Student: What is the target, and where does the binder sit on it?

Tutor: It is a DUF4468 domain-containing protein from Bacteroides. The site spans several strands with neighbouring helices and loops, and mixes charged and hydrophobic side chains. A 70-residue minibinder lays two helices against it.

Student: The target sequence is: MASISNKIIVLCCCFVSTTFVWGQNGKHFVFPEYQEGQIVYKNKKVNKVELNYNKATEEMVYTGSDGKKMALHPIDQIDTIYFEKRSFIPSGNSFEEVLLSGKYPLYASYHCRLSIGAQNIGYGSSSTTAIDNISSLNTGGEMYQLKLPENYKVEPYTIYTIEINGKRERFRRIKEVIKIFPERKKEIMNFQKKNKLKNDNEGIIQLIQYISSL

The starting binder is: MTAQEYKEILIVLQGILDVLKNWLFDMFESGDFDEEEYNEVDAAYLAVLTLFQMIRAKYFVREEEEKAAQ

Structure prediction before any mutation:
């Protein structure tokens, strides 16, 4: 580490880098901070580590004993990851959060669109320019935390899955739930209006719980 | 294969992942997407993501080797 005379430059860079990382990387993580999670394996072994979910890379990221952030792989032997109030299960090569169990199991899969800002709108404008901008996502020790260039926009979104008689149905918005339960259109519309439901986890959970009660 | 060459591969794969993700998202925005088409594009996305993860692991190993050789 640089001595005292280099401390000012290193500290300024660290402050700027740390502030930039917090400001940009927060949107693409499920939790605002890494927090303790309990990894339960199919063989019943349990590991407790600090974890967060990266929506852009679709990976659980854990803090190793040396403080380095690492992507959690392989995941095929994982049964469930529990946080204090939330749980995630493997799905494909990533994870889904379990929002509801019971009559209509409900899951959330978390995603993120990364798009270049106004100056670089359109991915076909220049391969070299697009490649250079993308390269800063993968440099050095920033890769697992996904340090984004300032000209990238982070647009998180959630896809919900409801399980009905063993069949999975994907949706994003409350109005699409009407297509899944067309016989409940009137009830769904009235419930949404009365309770001012939003297209977020809480609104979707409330709606599906309501439908389950009918 | 050098660390730089792995990095160049990762850049290309990331561009493909971004396009596929936007394709998946656009299908949902249409409000009338074909479930079979969605599953096909989703499978392609998963395959590219798997390759990306493999190359990324190789990149980190090679990067550390090159740093140690300096």
């Amino acid at each position: 580490m640089a001595s005292i005379s280099n401390k000012i430059i290193v500290l300024c860079c660290c402050f700027v880098s740390t502030t930039f990382v917090w400001g940009q990387n927060g949107k693409h993580f499920v939790f605002p901070e890494y927090q303790e999670g309990q990894i339960v394996y199919k063989n019943k072994k349990v590991n407790k580590v600090e974890l967060n979910y990266n929506k852009a890379t679709e990976e659980m990221v854990y803090t190793g004993s040396d403080g380095k952030k690492m992507a959690l792989h392989p995941i095929d032997q994982i049964d469930t990851i529990y946080f204090e109030k939330r749980s995630f299960i493997p799905s494909g090569n990533s994870f889904e959060e379990v929002l509801l169990s019971g009559k209509y199991p409900l899951y959330a899969s978390y995603h993120c669109r990364l798009s270049i800002g106004a100056q670089n709108i359109g991915y076909g404008s220049s391969s070299t320019t697009a490649i250079d901008n993308i390269s800063s996502l993968n440099t050095g020790g920033e890769m697992y935390q996904l340090k984004l260039p300032e000209n990238y926009k982070v647009e998180p979104y959630t896809i919900y899955t409801i399980e009905i008689n063993g069949k999975r149905e994907r949706f994003r918005r409350i109005k699409e739930v009407i297509k899944i339960f067309p016989e409940r259109k009137k009830e769904i519309m009235n419930f949404q209006k009365k309770n001012k439901l939003k297209n977020d986890n809480e609104g979707i959970i409330q709606l599906i719980q309501y439908i389950s009660s009918l | 294969m050098t660390a730089q060459e792995y990095k160049e591969i990762l850049i290309v794969l990331q561009g493909i992942l971004d396009v596929l993700k936007n394709w998946l998202f656009d299908m949902f925005e249409s409000g009338d997407f074909d479930e079979e088409e969605y599953n096909e594009v989703d499978a392609a996305y998963l395959a590219v993501l798997t390759l990306f993860q493999m190359i990324r692991a190789k990149y980190f190993v090679r990067e550390e080797e090159e740093k140690a050789a300096q």

How are the mutants compared?

Tutor: Each is set against the best design so far. The structures, and every verdict on whether binding rises, falls or holds, are computed rather than measured.

Student: What does the substitution F25R do? Binder Phe25, in helix 1, rests against the target's Arg113, Tyr157 and Arg172.

Tutor: Predicted affinity is lower, so Phe25 stays. No reliable pose emerges, but a positive charge between two target arginines is plausibly unwelcome.

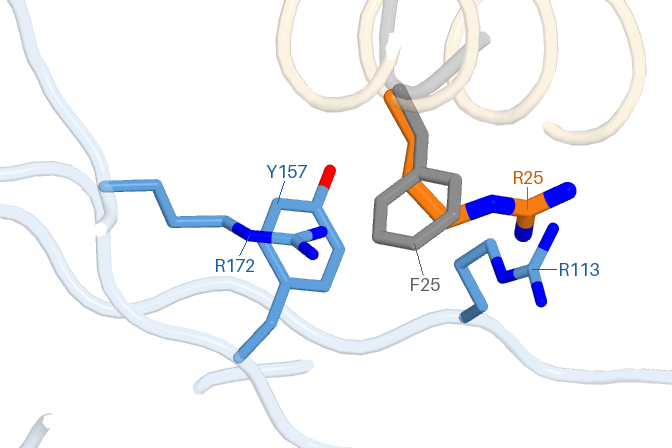
F25R is overlaid on the earlier pose, with the old side chain gray, the new one orange, and target Arg113, Tyr157 and Arg172 blue. The close-ups each come from a single predicted structure, whose polar contacts are dashed; only those that persist from model to model count as bonds in the text.

Student: And G31Q? The backbone of Gly31, in the binder's loop, hydrogen-bonds to target Lys179.

Tutor: Predicted affinity is about the same, and glycine is kept. The glutamine only grazes target Arg173, Lys175, Glu176 and Lys179, so the original bond may matter little.

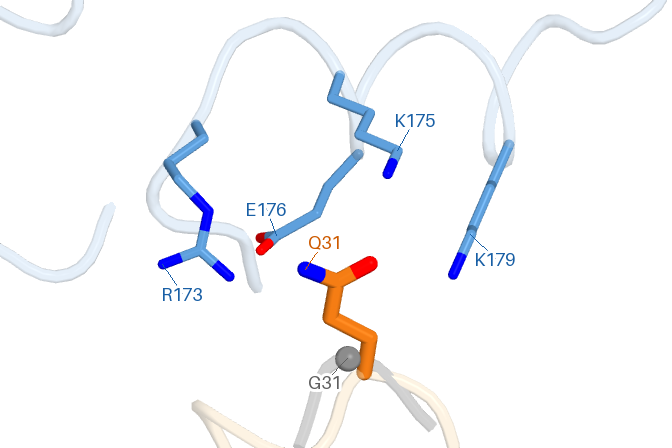
G31Q is shown with target Arg173, Lys175, Glu176 and Lys179.

Student: In binder helix 2, Gln53 hydrogen-bonds to target Glu59 and leans on His73. What about Q53R?

Tutor: Predicted affinity is much higher, making this the best design so far. The pose shifts, and the arginine forms a salt bridge with target Glu59, lies against Glu59 and His73, and hydrogen-bonds to the backbones of Thr57, Glu58 and Asn93. Its guanidinium group, charged and rich in hydrogen-bond donors, probably satisfies more of this acidic patch than an amide can.

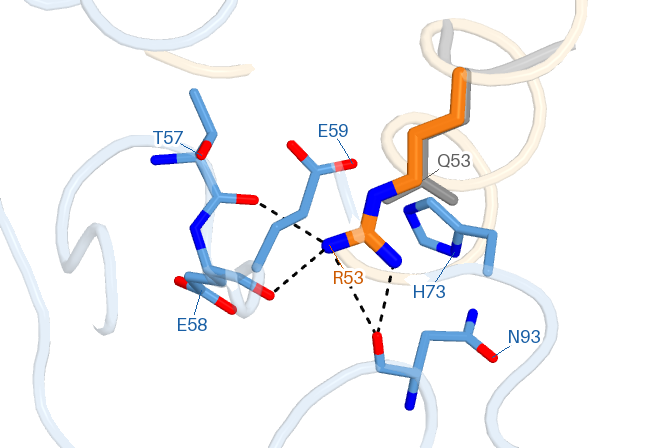
Q53R is shown with target Thr57, Glu58, Glu59, His73 and Asn93, the old binder overlaid on the new pose.

Student: With Arg53 in place, what does L49Q do? Binder Leu49, one turn away, only brushes target Thr57 and Glu58.

Tutor: It gives a much higher predicted affinity and is carried forward with Q53R. Gln49 hydrogen-bonds to target Glu58 and Asn93. The backbone of binder Leu46 also gains a bond to Asn93, while binder Tyr45 loses its bond to Glu58. An amide both donates and accepts hydrogen bonds, which likely suits these polar neighbours better than a hydrocarbon.

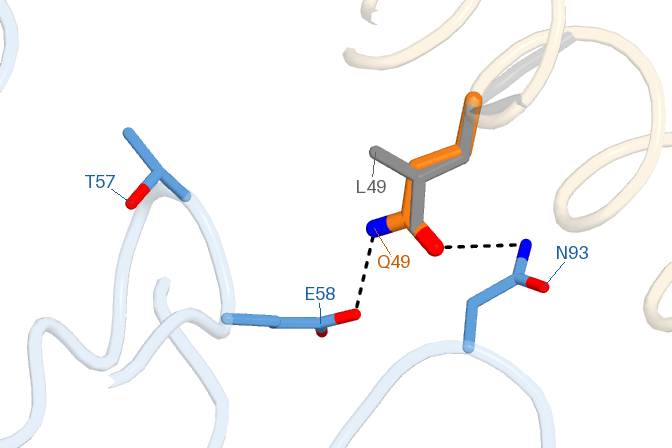
L49Q is shown with target Thr57, Glu58 and Asn93, the old binder overlaid on the new pose.

Student: Phe33, in the binder's loop, has no lasting contact with the target. How does F33Y fare?

Tutor: Predicted affinity hardly moves, so Phe33 remains. The tyrosine just reaches target Arg170, which gains a salt bridge with binder Glu35 and loses a hydrogen bond with binder Asn39, perhaps an even trade.

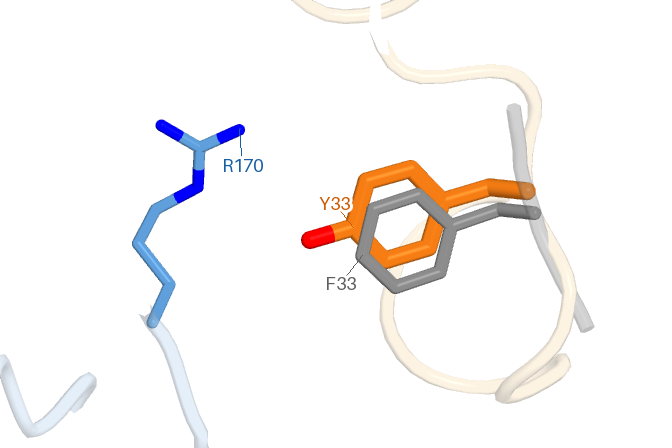
F33Y appears beside target Arg170.

Student: What about F25Y? In the best design so far, Phe25 lies against target Arg113 and Tyr157.

Tutor: This mutant has a similar predicted affinity and is not adopted. Tyrosine keeps both contacts, although binder Arg56 loses touch with target Tyr144. The shared aromatic ring seems to do the work, with no evident benefit from the hydroxyl.

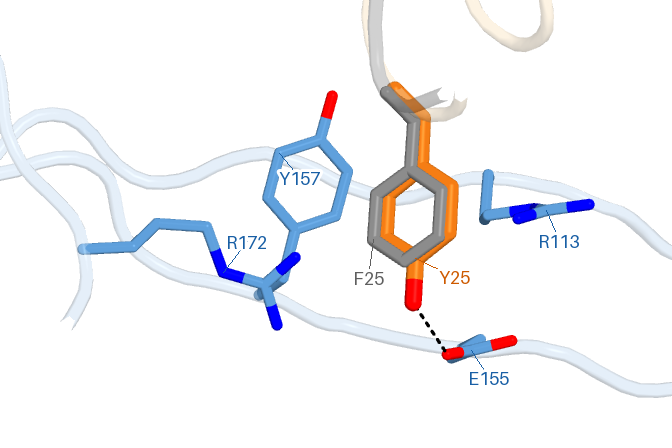
F25Y is drawn among target Arg113, Glu155, Tyr157 and Arg172.

Student: And K7Y? Lys7, early in binder helix 1, doesn't consistently touch the target.

Tutor: Predicted affinity is essentially unchanged, and Lys7 stays. The tyrosine settles against target Thr139, but this peripheral contact apparently adds little.

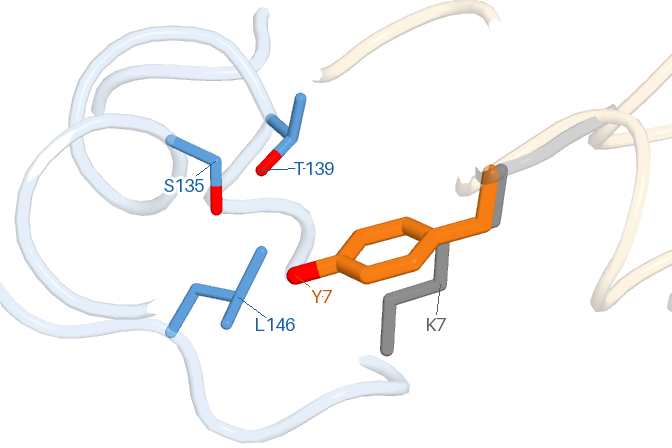
K7Y is shown with target Ser135, Thr139 and Leu146.

Student: What happens with F25K, which replaces the binder's ring beside target Arg113 and Tyr157?

Tutor: Predicted affinity is much lower, and the substitution is dropped. The pose is too uncertain for contacts to be read. Lysine removes the flat aromatic face and brings a positive charge toward target arginines, and either could hurt.

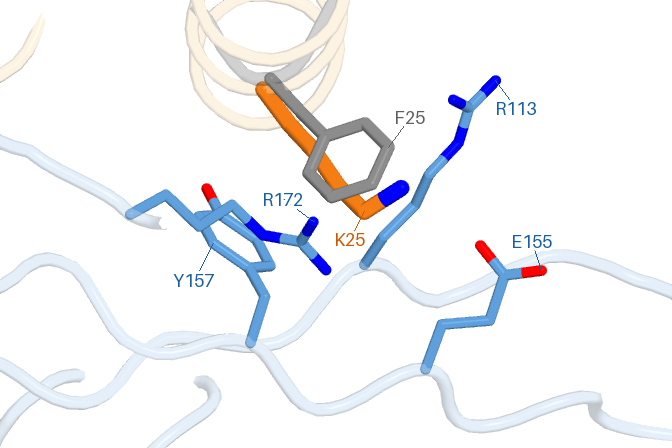
F25K is drawn among target Arg113, Glu155, Tyr157 and Arg172.

Student: Ile11, in binder helix 1, sits against target Ile131. What does I11V do?

Tutor: It leaves predicted affinity about level, so Ile11 is retained. Valine still meets target Ile131 and also touches Ser135, suggesting that a slightly smaller branched hydrophobic side chain serves equally well.

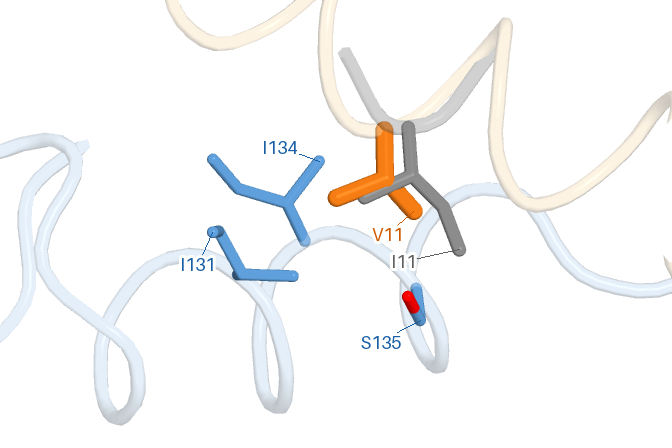
I11V appears with target Ile131, Ile134 and Ser135.

Student: How does F25R fare now that the binder carries Gln49 and Arg53? Its Phe25 still contacts target Arg113 and Tyr157.

Tutor: The mutant's predicted affinity is much lower, so phenylalanine stays. Arginine keeps both contacts and forms a salt bridge with target Glu155, but sits close to the positive charges of Arg113 and Arg172. Binder Lys21 loses its contact with target Tyr157, and binder Asn22 its hydrogen bond to Arg113, while binder Tyr45 regains its bond to Glu58. Repulsion and the disturbed neighbours probably outweigh the gains.

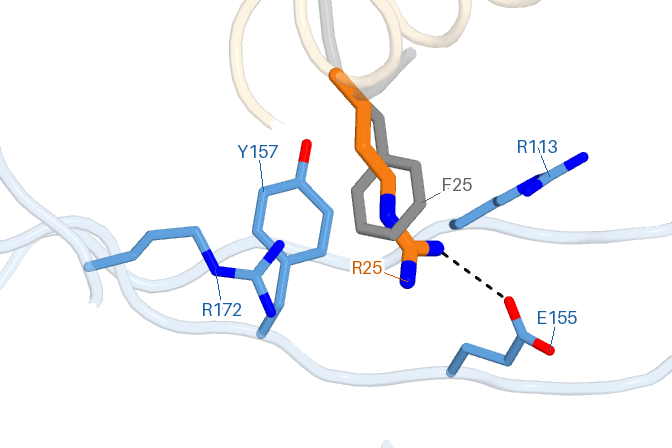
F25R is drawn among target Arg113, Glu155, Tyr157 and Arg172.

Student: And F28M? Phe28, in binder helix 1, nestles against target Ile159, Arg170, Phe171 and Arg172.

Tutor: Predicted affinity is comparable, and Phe28 is kept. Methionine holds those contacts except Arg170, while binder Lys21 slips off target Tyr157. A flexible hydrophobic chain can evidently stand in for this ring.

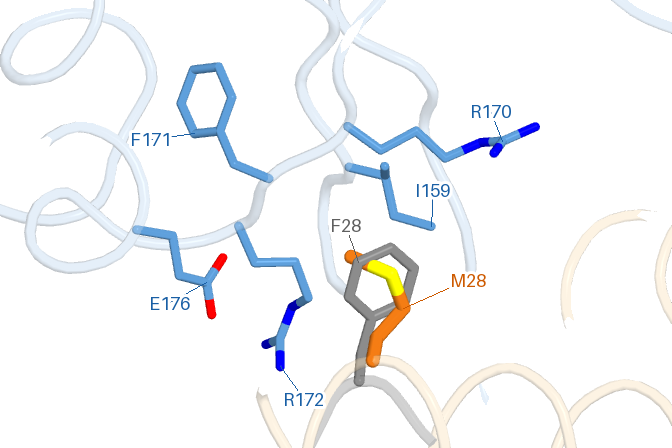
F28M is shown with target Ile159, Arg170, Phe171, Arg172 and Glu176.

Student: Lys21, in binder helix 1, forms a salt bridge with target Glu58, hydrogen-bonds to His111 and lies along Tyr157. What about K21W?

Tutor: That makes predicted affinity much lower, so Lys21 remains. The mutant has no trustworthy pose. Tryptophan cannot supply the salt bridge, and its bulk may not fit where a slender lysine does.

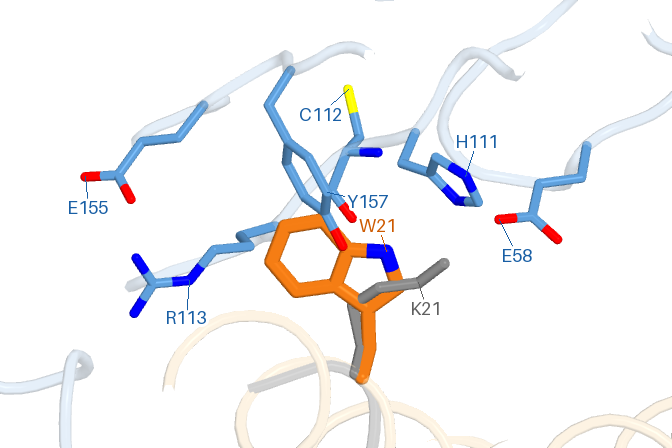
K21W is overlaid on the earlier pose, near target Glu58, His111, Arg113 and Tyr157.

Student: What does V19W do? Binder Val19 is on the same helix, without a persistent target contact.

Tutor: Predicted affinity barely changes, and valine stays. Tryptophan finds no regular partner either, presumably because this position lies outside the interface.

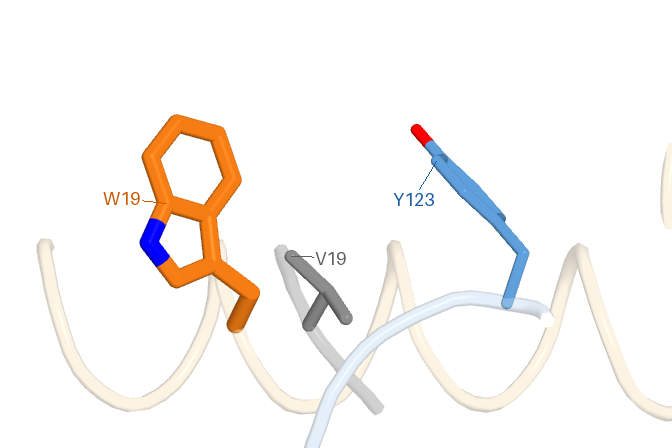
V19W appears with target Tyr123.

Student: Tyr59, in binder helix 2, lightly touches target Asn138. How does Y59Q compare?

Tutor: The two are about equal in predicted affinity, so Tyr59 is retained. Glutamine skims target Thr139, and elsewhere binder Glu35 gains a salt bridge with target Arg170. Exchanging one marginal contact for another seems to matter little.

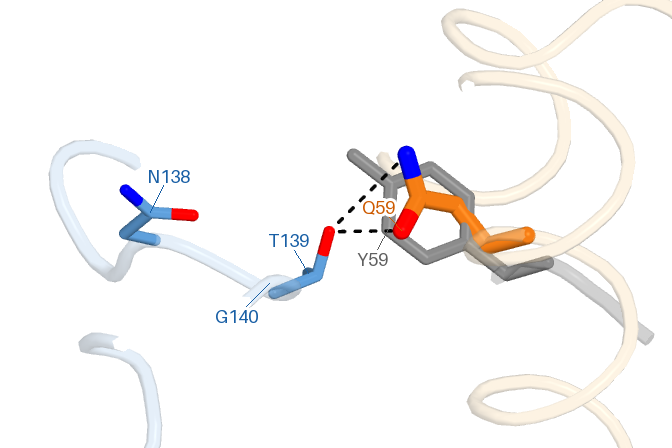
Y59Q is shown with target Asn138, Thr139 and Gly140.

Student: And K7L, where the binder's lysine has no stable partner on the target?

Tutor: Predicted affinity holds steady, and the substitution is not taken up. Leucine makes no lasting contact either, so the added hydrophobic surface probably goes unused.

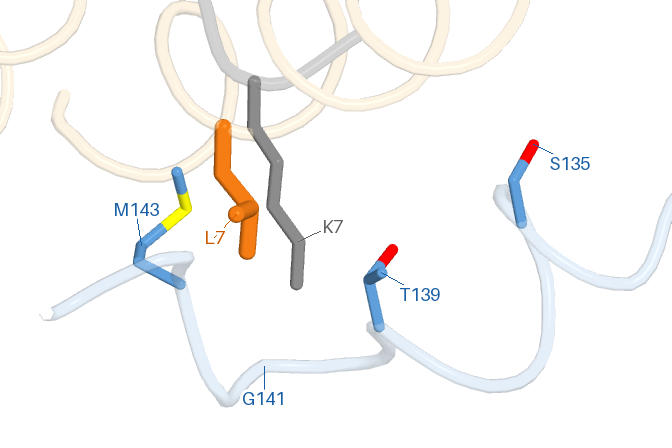
K7L is drawn with target Ser135, Thr139, Gly141 and Met143.

Student: Binder Gln49 hydrogen-bonds to target Glu58 and Asn93. What happens with Q49Y?

Tutor: Predicted affinity is much lower, so Gln49 stays. Tyrosine trades both bonds for one to the backbone of target Thr57. The binder also loses its Leu46 backbone bond to target Asn93, its Arg53 bond to Thr57 and its Lys21 contact with Tyr157. The large ring likely disrupts a network that the smaller amide completes.

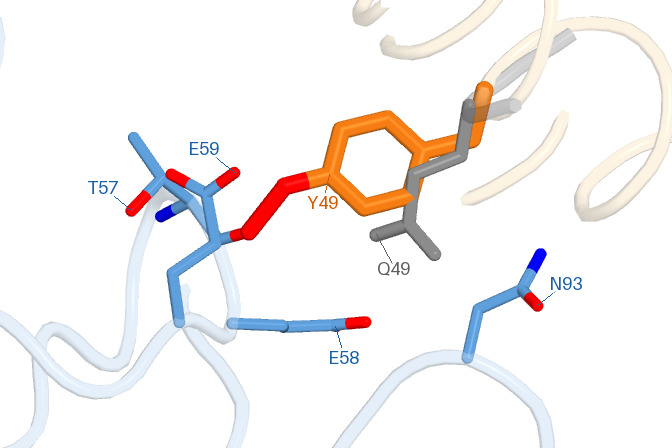
Q49Y is shown with target Thr57, Glu58, Glu59 and Asn93.

Student: Ala44, in binder helix 2, makes no sustained target contact. What about A44V?

Tutor: There is no appreciable change in predicted affinity, and alanine is kept. Valine also stays clear of the target, which probably explains the result.

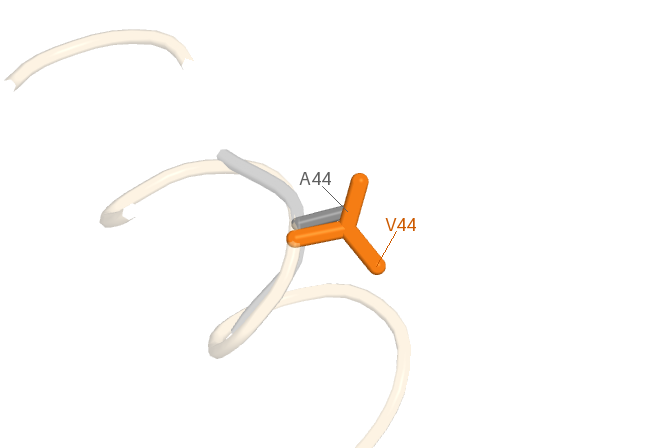
A44V is shown with no target residue near enough to draw.

Student: Which design ranks best overall?

Tutor: The one carrying Q53R and L49Q. Its predicted affinity is much higher than the starting binder's, and its interface is modelled with confidence.

Its sequence is: MTAQEYKEILIVLQGILDVLKNWLFDMFESGDFDEEEYNEVDAAYLAVQTLFRMIRAKYFVREEEEKAAQ

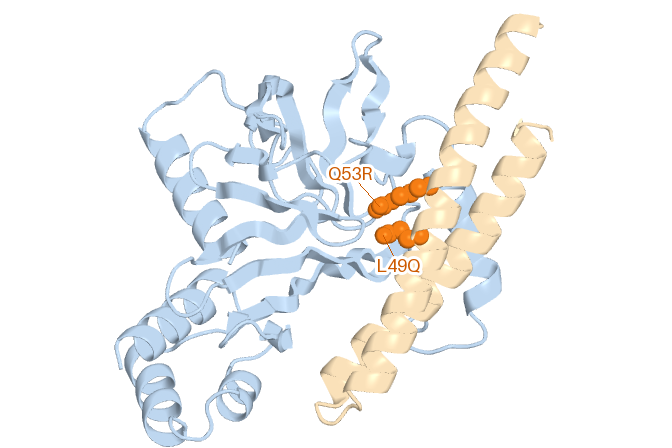
The whole complex shows the target in pale blue and the binder in pale orange, with the L49Q and Q53R side chains as orange spheres.

Student: So what does this target want from a binder?

Tutor: On binder helix 2, the predictions favor glutamine at 49 and arginine at 53, forming a polar network with target Thr57, Glu58, Glu59 and Asn93. On helix 1, they favor lysine at 21, paired with target Glu58, and an uncharged aromatic ring at 25, phenylalanine or tyrosine, against target Arg113 and Tyr157. The binder's hydrophobic contacts allow some latitude, with isoleucine or valine at 11 and phenylalanine or methionine at 28. Binder Glu29 and Arg56 add modelled salt bridges, though no mutant tests them.

The predictions argue against a positive charge at binder position 25, tryptophan at 21, and leucine or tyrosine at 49. The substitutions tried at 7, 19, 31, 33, 44 and 59, at the interface's edge or beyond, make little difference. What the predictions favor most is matching charge, size and hydrogen bonding where the two proteins already meet.